The target is a SAM-dependent methyltransferase from Bacteroidota, or possibly one domain of it.

Target sequence: MRTRTPKDRWDLNICKHDRVLEIGSGHNPLYRSNVIVDKYIDNNTHRCGDIKIFPHQHFVHADGEHLPFKNKEFDYVICNQVLEHVDNPQLFIQEICRVGKRGYIETPSLIGEFLFPKESHQWVILDINDKLVLYKKELMPGNYKNNYGELFLNYLPYQSLPYKLLKLTEGDLMINRYEWKDEINIIVNPQDDYYLPFFTQKWDRNMVEKLFPPRHVYHELKAICDAISHIIKIKLLESLHKNRKLQTLEEHLQPHNTLSQRNSRSTHENNKMQ

Starting minibinder sequence: MTYEEQRAHFSGYSKKALIINAHFASRFYGKPPPDTDKMTNDEIIDAILAHLYPEAAERARRERN

All structures and rankings here are computed predictions of the interface, and none has been checked by experiment.

The starting design serves as the first template, the design that is mutated and used for comparison. The first mutation is F24P, in the binder's second helix, where F24 lies against the target's V35, H58, F59, V60 and F69. The variant ranks far lower. Proline only grazes target F59, and the binder shifts, picking up contacts with target E73 and F74 but losing its hydrogen bond to target H66. Proline cannot cover the surface that a phenyl ring does, and it probably strains the helix as well.

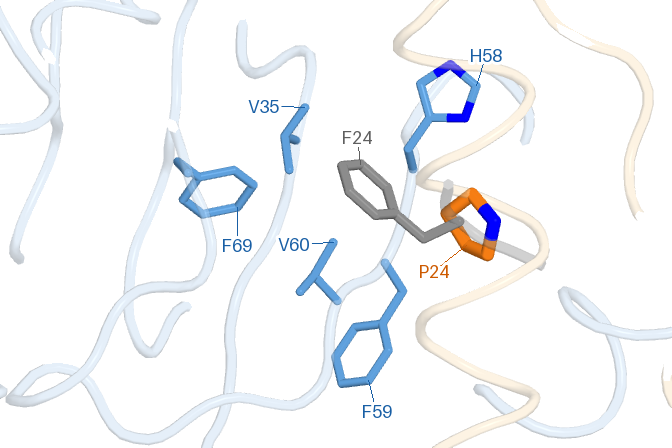
F24P beside target V35, H58, F59, V60 and F69, with the old side chain in gray, the new one in orange and target residues in blue. These views use one predicted model apiece and draw its polar contacts as dashes; the text goes by what most predictions agree on, which may be fewer bonds.

H9F/N21L replaces two polar binder residues. H9, in the first helix, hydrogen-bonds to target H66, while N21, in the second, touches target H61 and hydrogen-bonds to its backbone. The result is a large predicted loss. The binder takes up a different pose, with F9 against target L139 and N189, and L21 against target M140 and L196. Neither new side chain can form the old hydrogen bonds, which may have helped to locate the binder, but the two effects cannot be separated.

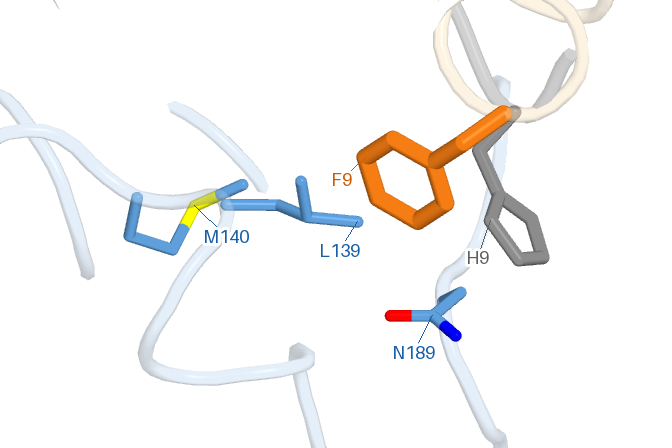
H9F near target L139, M140 and N189, with the template binder laid onto the variant's pose.

F28L alters a residue toward the end of the binder's second helix, where the phenyl ring meets target R19, V35 and H58. This variant falls far behind in the prediction, and no reliable placement emerges for it. Leucine is still hydrophobic, so the likely problem is size and shape: a broad, flat ring can lie against arginine and histidine side chains in a way that a short, branched one cannot.

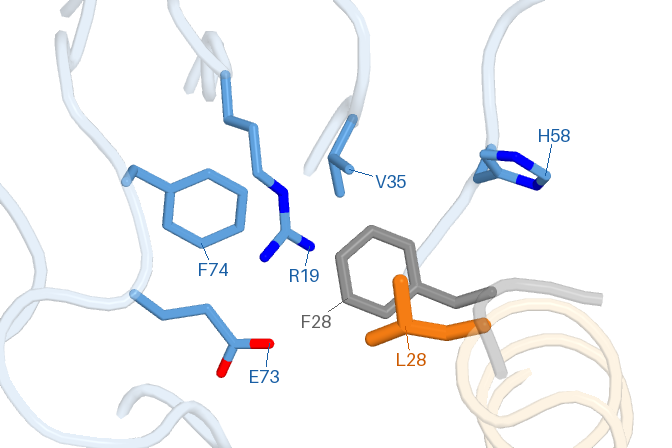
F28L with target R19, V35, H58, E73 and F74.

N21Y exchanges the binder asparagine that bonds to the backbone of target H61 for an aromatic residue. It ranks lower. The tyrosine reaches target V60 and P68 and hydrogen-bonds to the P68 backbone, but the bond to H61 is gone. So are the binder's H9 bond to target H66, its Y13 contact with target H61 and its I20 contact with target I41. The bulkier side chain seems to win its new contacts by disturbing those around it.

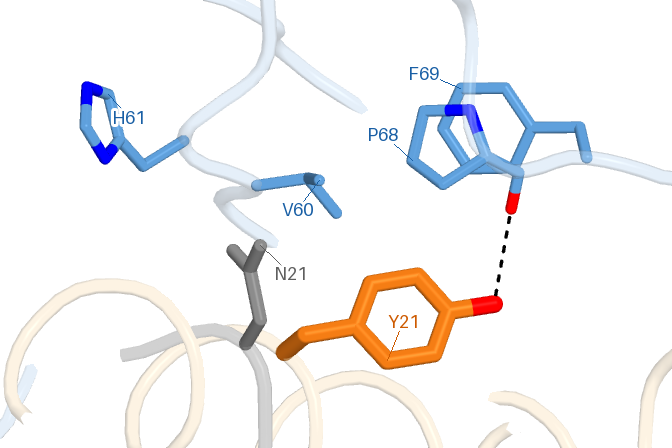
N21Y with target V60, H61, P68 and F69.

I20M/F24Q changes two residues one turn apart on the binder's second helix. I20 touches target I41, F59 and L253, and F24 covers the patch around target V35, V60 and F69. The prediction puts this variant far behind. Methionine keeps the isoleucine's partners and adds target L249. Glutamine hydrogen-bonds to the backbone of target F59 but leaves the rest of the ring's patch. Lost hydrophobic cover is a plausible cause, although either mutation could be responsible.

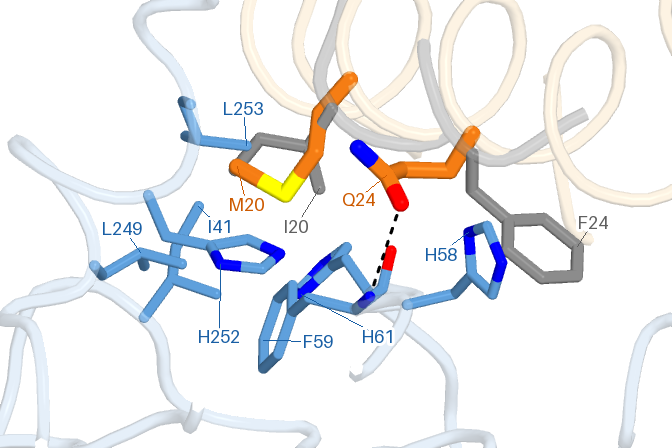
F24Q and I20M among target I41, H58, F59, H61, L249, H252 and L253.

In Y13H/F24E, the binder's Y13, a loop residue resting on target H61, is changed together with the F24 ring that spans target V35 through to F69. A large predicted loss follows, and the binder cannot be placed with confidence. Burying a carboxylate on a mostly nonpolar patch is costly, so F24E is the natural suspect, but a contribution from Y13H cannot be excluded.

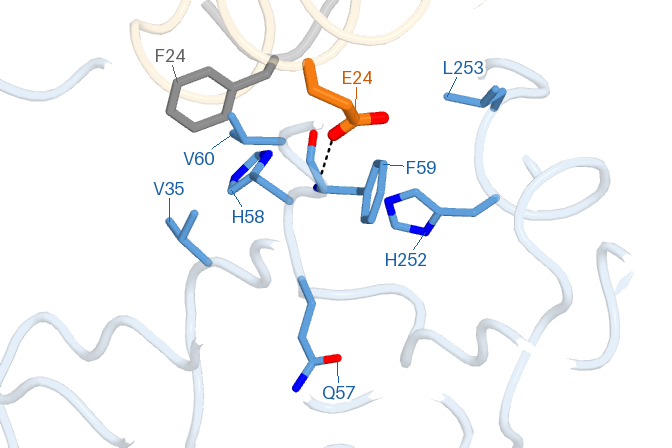
F24E with target V35, Q57, H58, F59, V60, H252 and L253.

Y53K lies in the loop after the binder's third helix, where the tyrosine only brushes target F69. The variant ranks higher and becomes the template. Lysine makes no lasting contact with the target, and the changes appear elsewhere: binder F28 now meets target E73 and F74, and binder Y29 meets target K70. Meanwhile the binder's Q6 leaves target P68, its I20 leaves target I41, and its H9 loses the bond to target H66. Removing a ring from the edge may let the second helix settle differently, though the contacts do not clearly explain the gain.

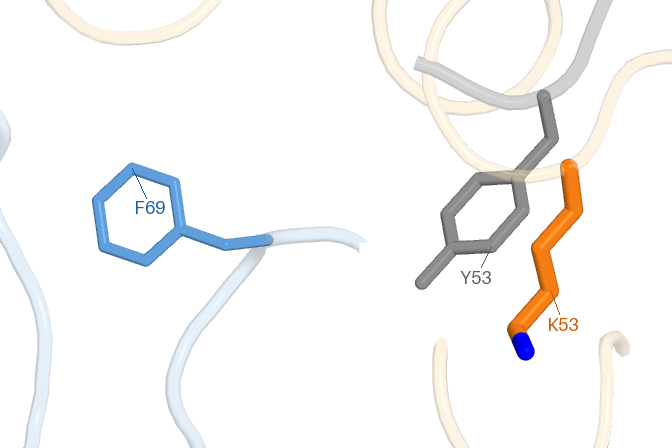
Y53K beside target F69.

N21Q/Y29I, made on this Y53K template, changes two hydrogen-bonding residues of the binder's second helix. N21 bonds to the backbone of target H61, and Y29 lies against target K70 and E73 while bonding to the latter. The pair ranks far lower, with no dependable pose. Glutamine may be too long to reproduce the asparagine's geometry, and isoleucine has neither ring nor hydroxyl. Either change could account for the result.

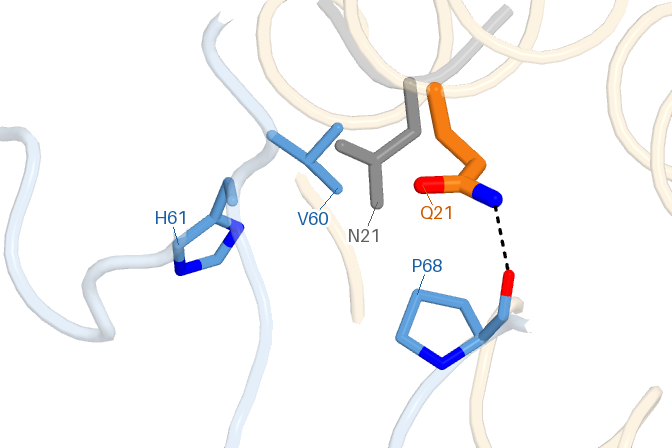
N21Q with target V60, H61 and P68.

A17G removes a methyl group that touches target H61 from early in the binder's second helix. The ranking is essentially unchanged, and the template stays as it is. Glycine makes only glancing contact with target I41 and H61. The methyl apparently contributes little, and the model tolerates glycine here even though it generally favors helices less than alanine does.

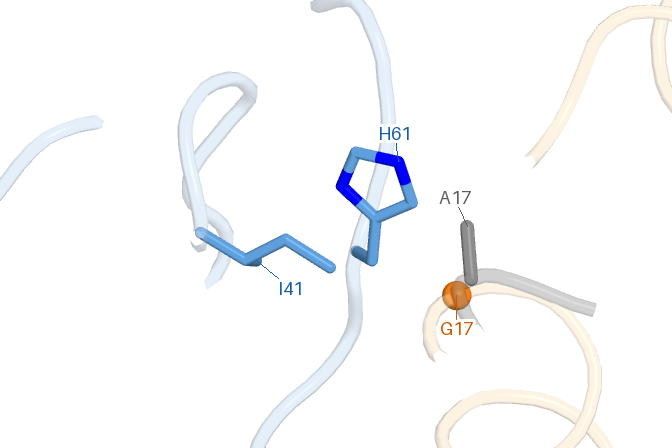
A17G with target I41 and H61.

I20M is next made alone, at a binder position that touches target F59 and L253 in the current template. It comes out far behind in the prediction. Methionine retains both partners and also reaches target I41 and L249, while binder N21 no longer lies as closely against target H61. A longer, more flexible side chain may fit less snugly than branched isoleucine, so touching more of the target need not help. This also cautions against blaming the earlier I20M/F24Q loss on glutamine alone.

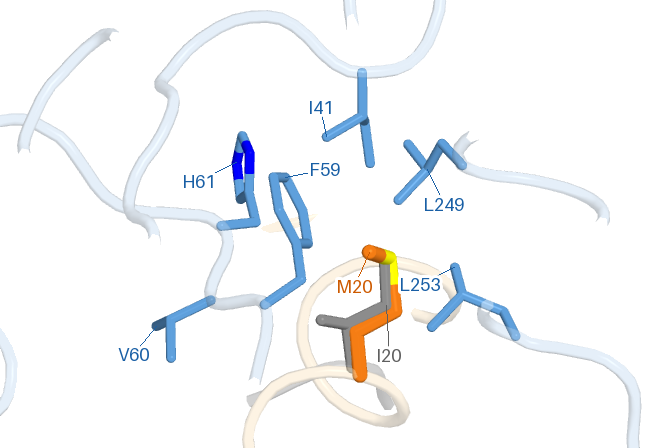
I20M with target I41, F59, V60, H61, L249 and L253.

A17G/L52Y combines removal of the methyl near target H61 with a change in the binder's third helix, where L52 rests on target P68 and F69. This is a predicted gain, and both mutations join Y53K in the template. Tyrosine keeps the leucine's partners, and binder I20 gains target V60, although binder F10 leaves target P68 and binder N21 sits less closely against target H61. Since A17G alone made no difference, L52Y probably supplies the gain. Aromatic rings stack well against proline and phenylalanine, which would suit this spot.

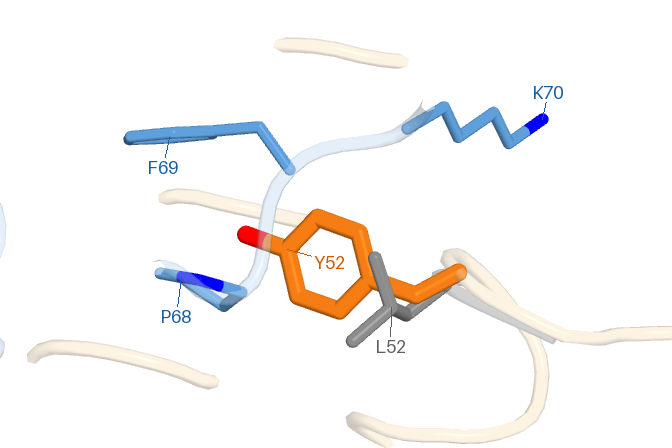
L52Y with target P68, F69 and K70.

Y29F removes just the hydroxyl from the binder tyrosine that lies against target K70 and E73 and hydrogen-bonds to E73. The variant ranks far lower, and its position on the target becomes uncertain. With the ring preserved, the simplest inference is that the bond between hydroxyl and carboxylate helps anchor this end of the helix.

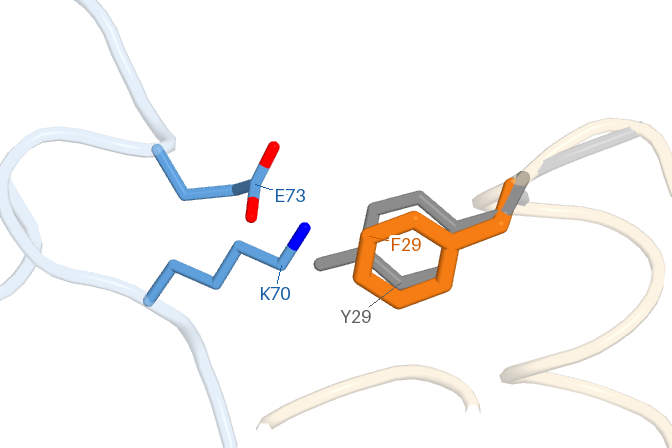
Y29F with target K70 and E73, the variant laid onto the template's pose.

F28W enlarges the neighboring binder ring, which in this template touches target R19, V35, E73 and F74. It comes out ahead in the prediction and is carried forward. Tryptophan keeps target R19, V35 and F74, extends to N34 and H58, and hydrogen-bonds to E73. The indole offers both a wider face and an NH donor, a good match for a site that mixes nonpolar and charged groups. Taken with the F28L result, this suggests that the site favors a large aromatic surface.

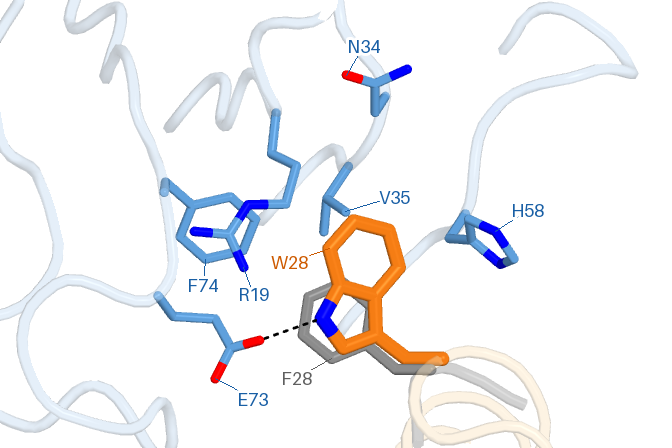
F28W with target R19, N34, V35, H58, E73 and F74.

On the template that now carries W28, F24V puts a small hydrophobic residue in place of the binder ring touching target V35, H58, V60 and F69. The predicted loss is large, and the model finds no convincing pose. Valine is probably too short to span the patch, and it is also a weaker helix former. Every variant that replaces F24 has removed the aromatic ring, and each has ranked far lower.

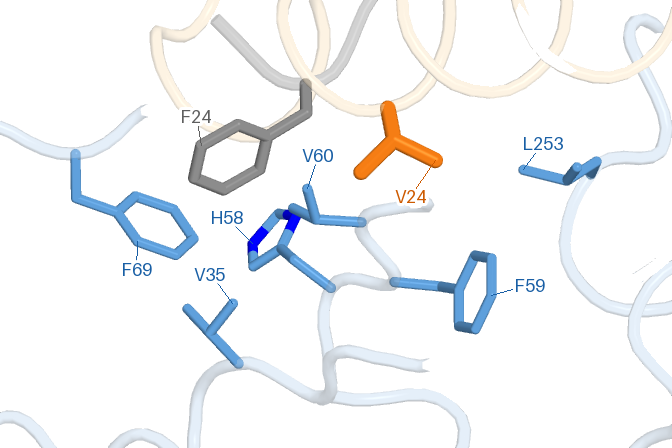
F24V with target V35, H58, F59, V60, F69 and L253.

Y29F returns in this new setting, where binder Y29 still touches target K70 and E73, and binder W28 offers E73 a hydrogen bond of its own. Again the variant falls far behind in the prediction. F29 holds no consistent contact with the target. Farther off, binder Q6 and K16 lose their bonds to the backbones of target P68 and I41, and binder I20 leaves I41. The tryptophan evidently cannot stand in for the tyrosine hydroxyl, whose removal seems to loosen the wider interface.

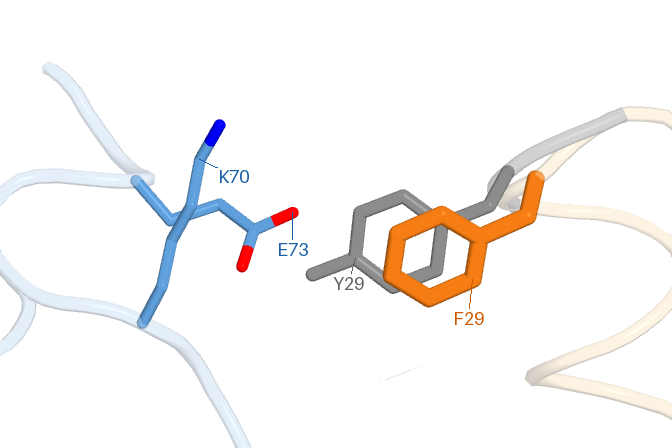
Y29F with target K70 and E73.

Y52H swaps one ring for another in the binder's third helix, where the tyrosine lies on target P68 and F69. It ranks far lower. Histidine stays on P68 and hydrogen-bonds to its backbone, but loses F69, and binder Q6 gives up its own bond to that backbone. Binder F10 regains target P68, and binder R27 moves from target H58 to T258. Both leucine and tyrosine reach F69, so the smaller, more polar imidazole probably gives up nonpolar contact that a hydrogen bond does not repay.

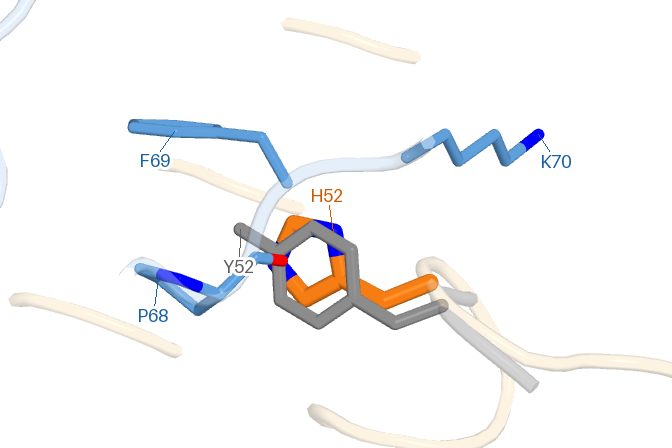
Y52H with target P68, F69 and K70.

R27T shortens a side chain of the binder's second helix that touches target H58. The variant comes out about level with the template and is not kept. Threonine still meets H58. Binder W28 picks up target S264 and R265 but loses N34, and binder Y29 lies less closely against target E73. These changes may offset each other, and the arginine's length and charge appear dispensable.

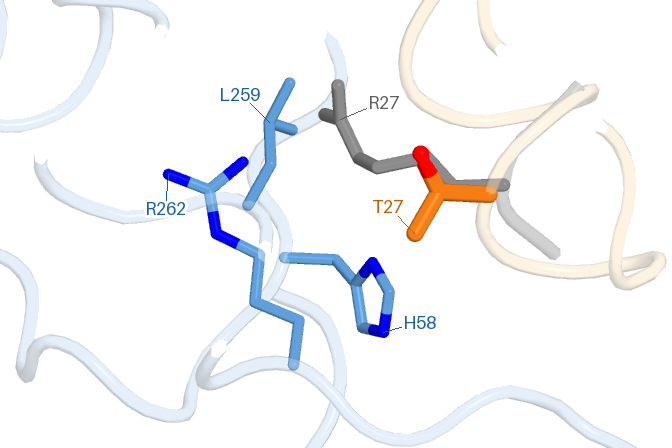
R27T with target H58, L259 and R262.

The best design overall is therefore A17G/F28W/L52Y/Y53K. It ranks far higher than the starting design, and its interface is predicted with confidence.

Final minibinder sequence: MTYEEQRAHFSGYSKKGLIINAHFASRWYGKPPPDTDKMTNDEIIDAILAHYKPEAAERARRERN

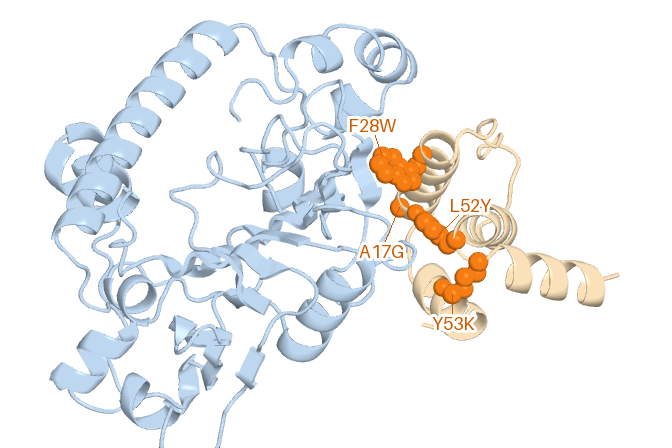
The final complex, with the target in pale blue, the binder in pale orange and the side chains that differ from the start as orange spheres.

The predictions favor a binder whose second helix presents a closely fitted, largely aromatic face to this target. They favor phenylalanine at binder position 24, over target V35, H58, V60 and F69, and tryptophan at 28, against target R19, V35 and F74 with a hydrogen bond to E73. Position 29 needs tyrosine with its hydroxyl directed at target E73. Isoleucine suits position 20, beside target F59 and L253, and asparagine suits 21, where it bonds to the backbone of target H61. On the third helix, tyrosine at 52 covers target P68 and F69, while lysine is preferred to tyrosine just outside the interface at 53. Positions 17 and 27 tolerate the smaller residues tried.

The changes to avoid, by the same predictions, are shrinking the rings at binder positions 24 and 28, removing the hydroxyl at 29, and placing methionine at 20, tyrosine at 21 or histidine at 52. In these models, an added contact or hydrogen bond tends not to pay when it displaces a side chain that already fits.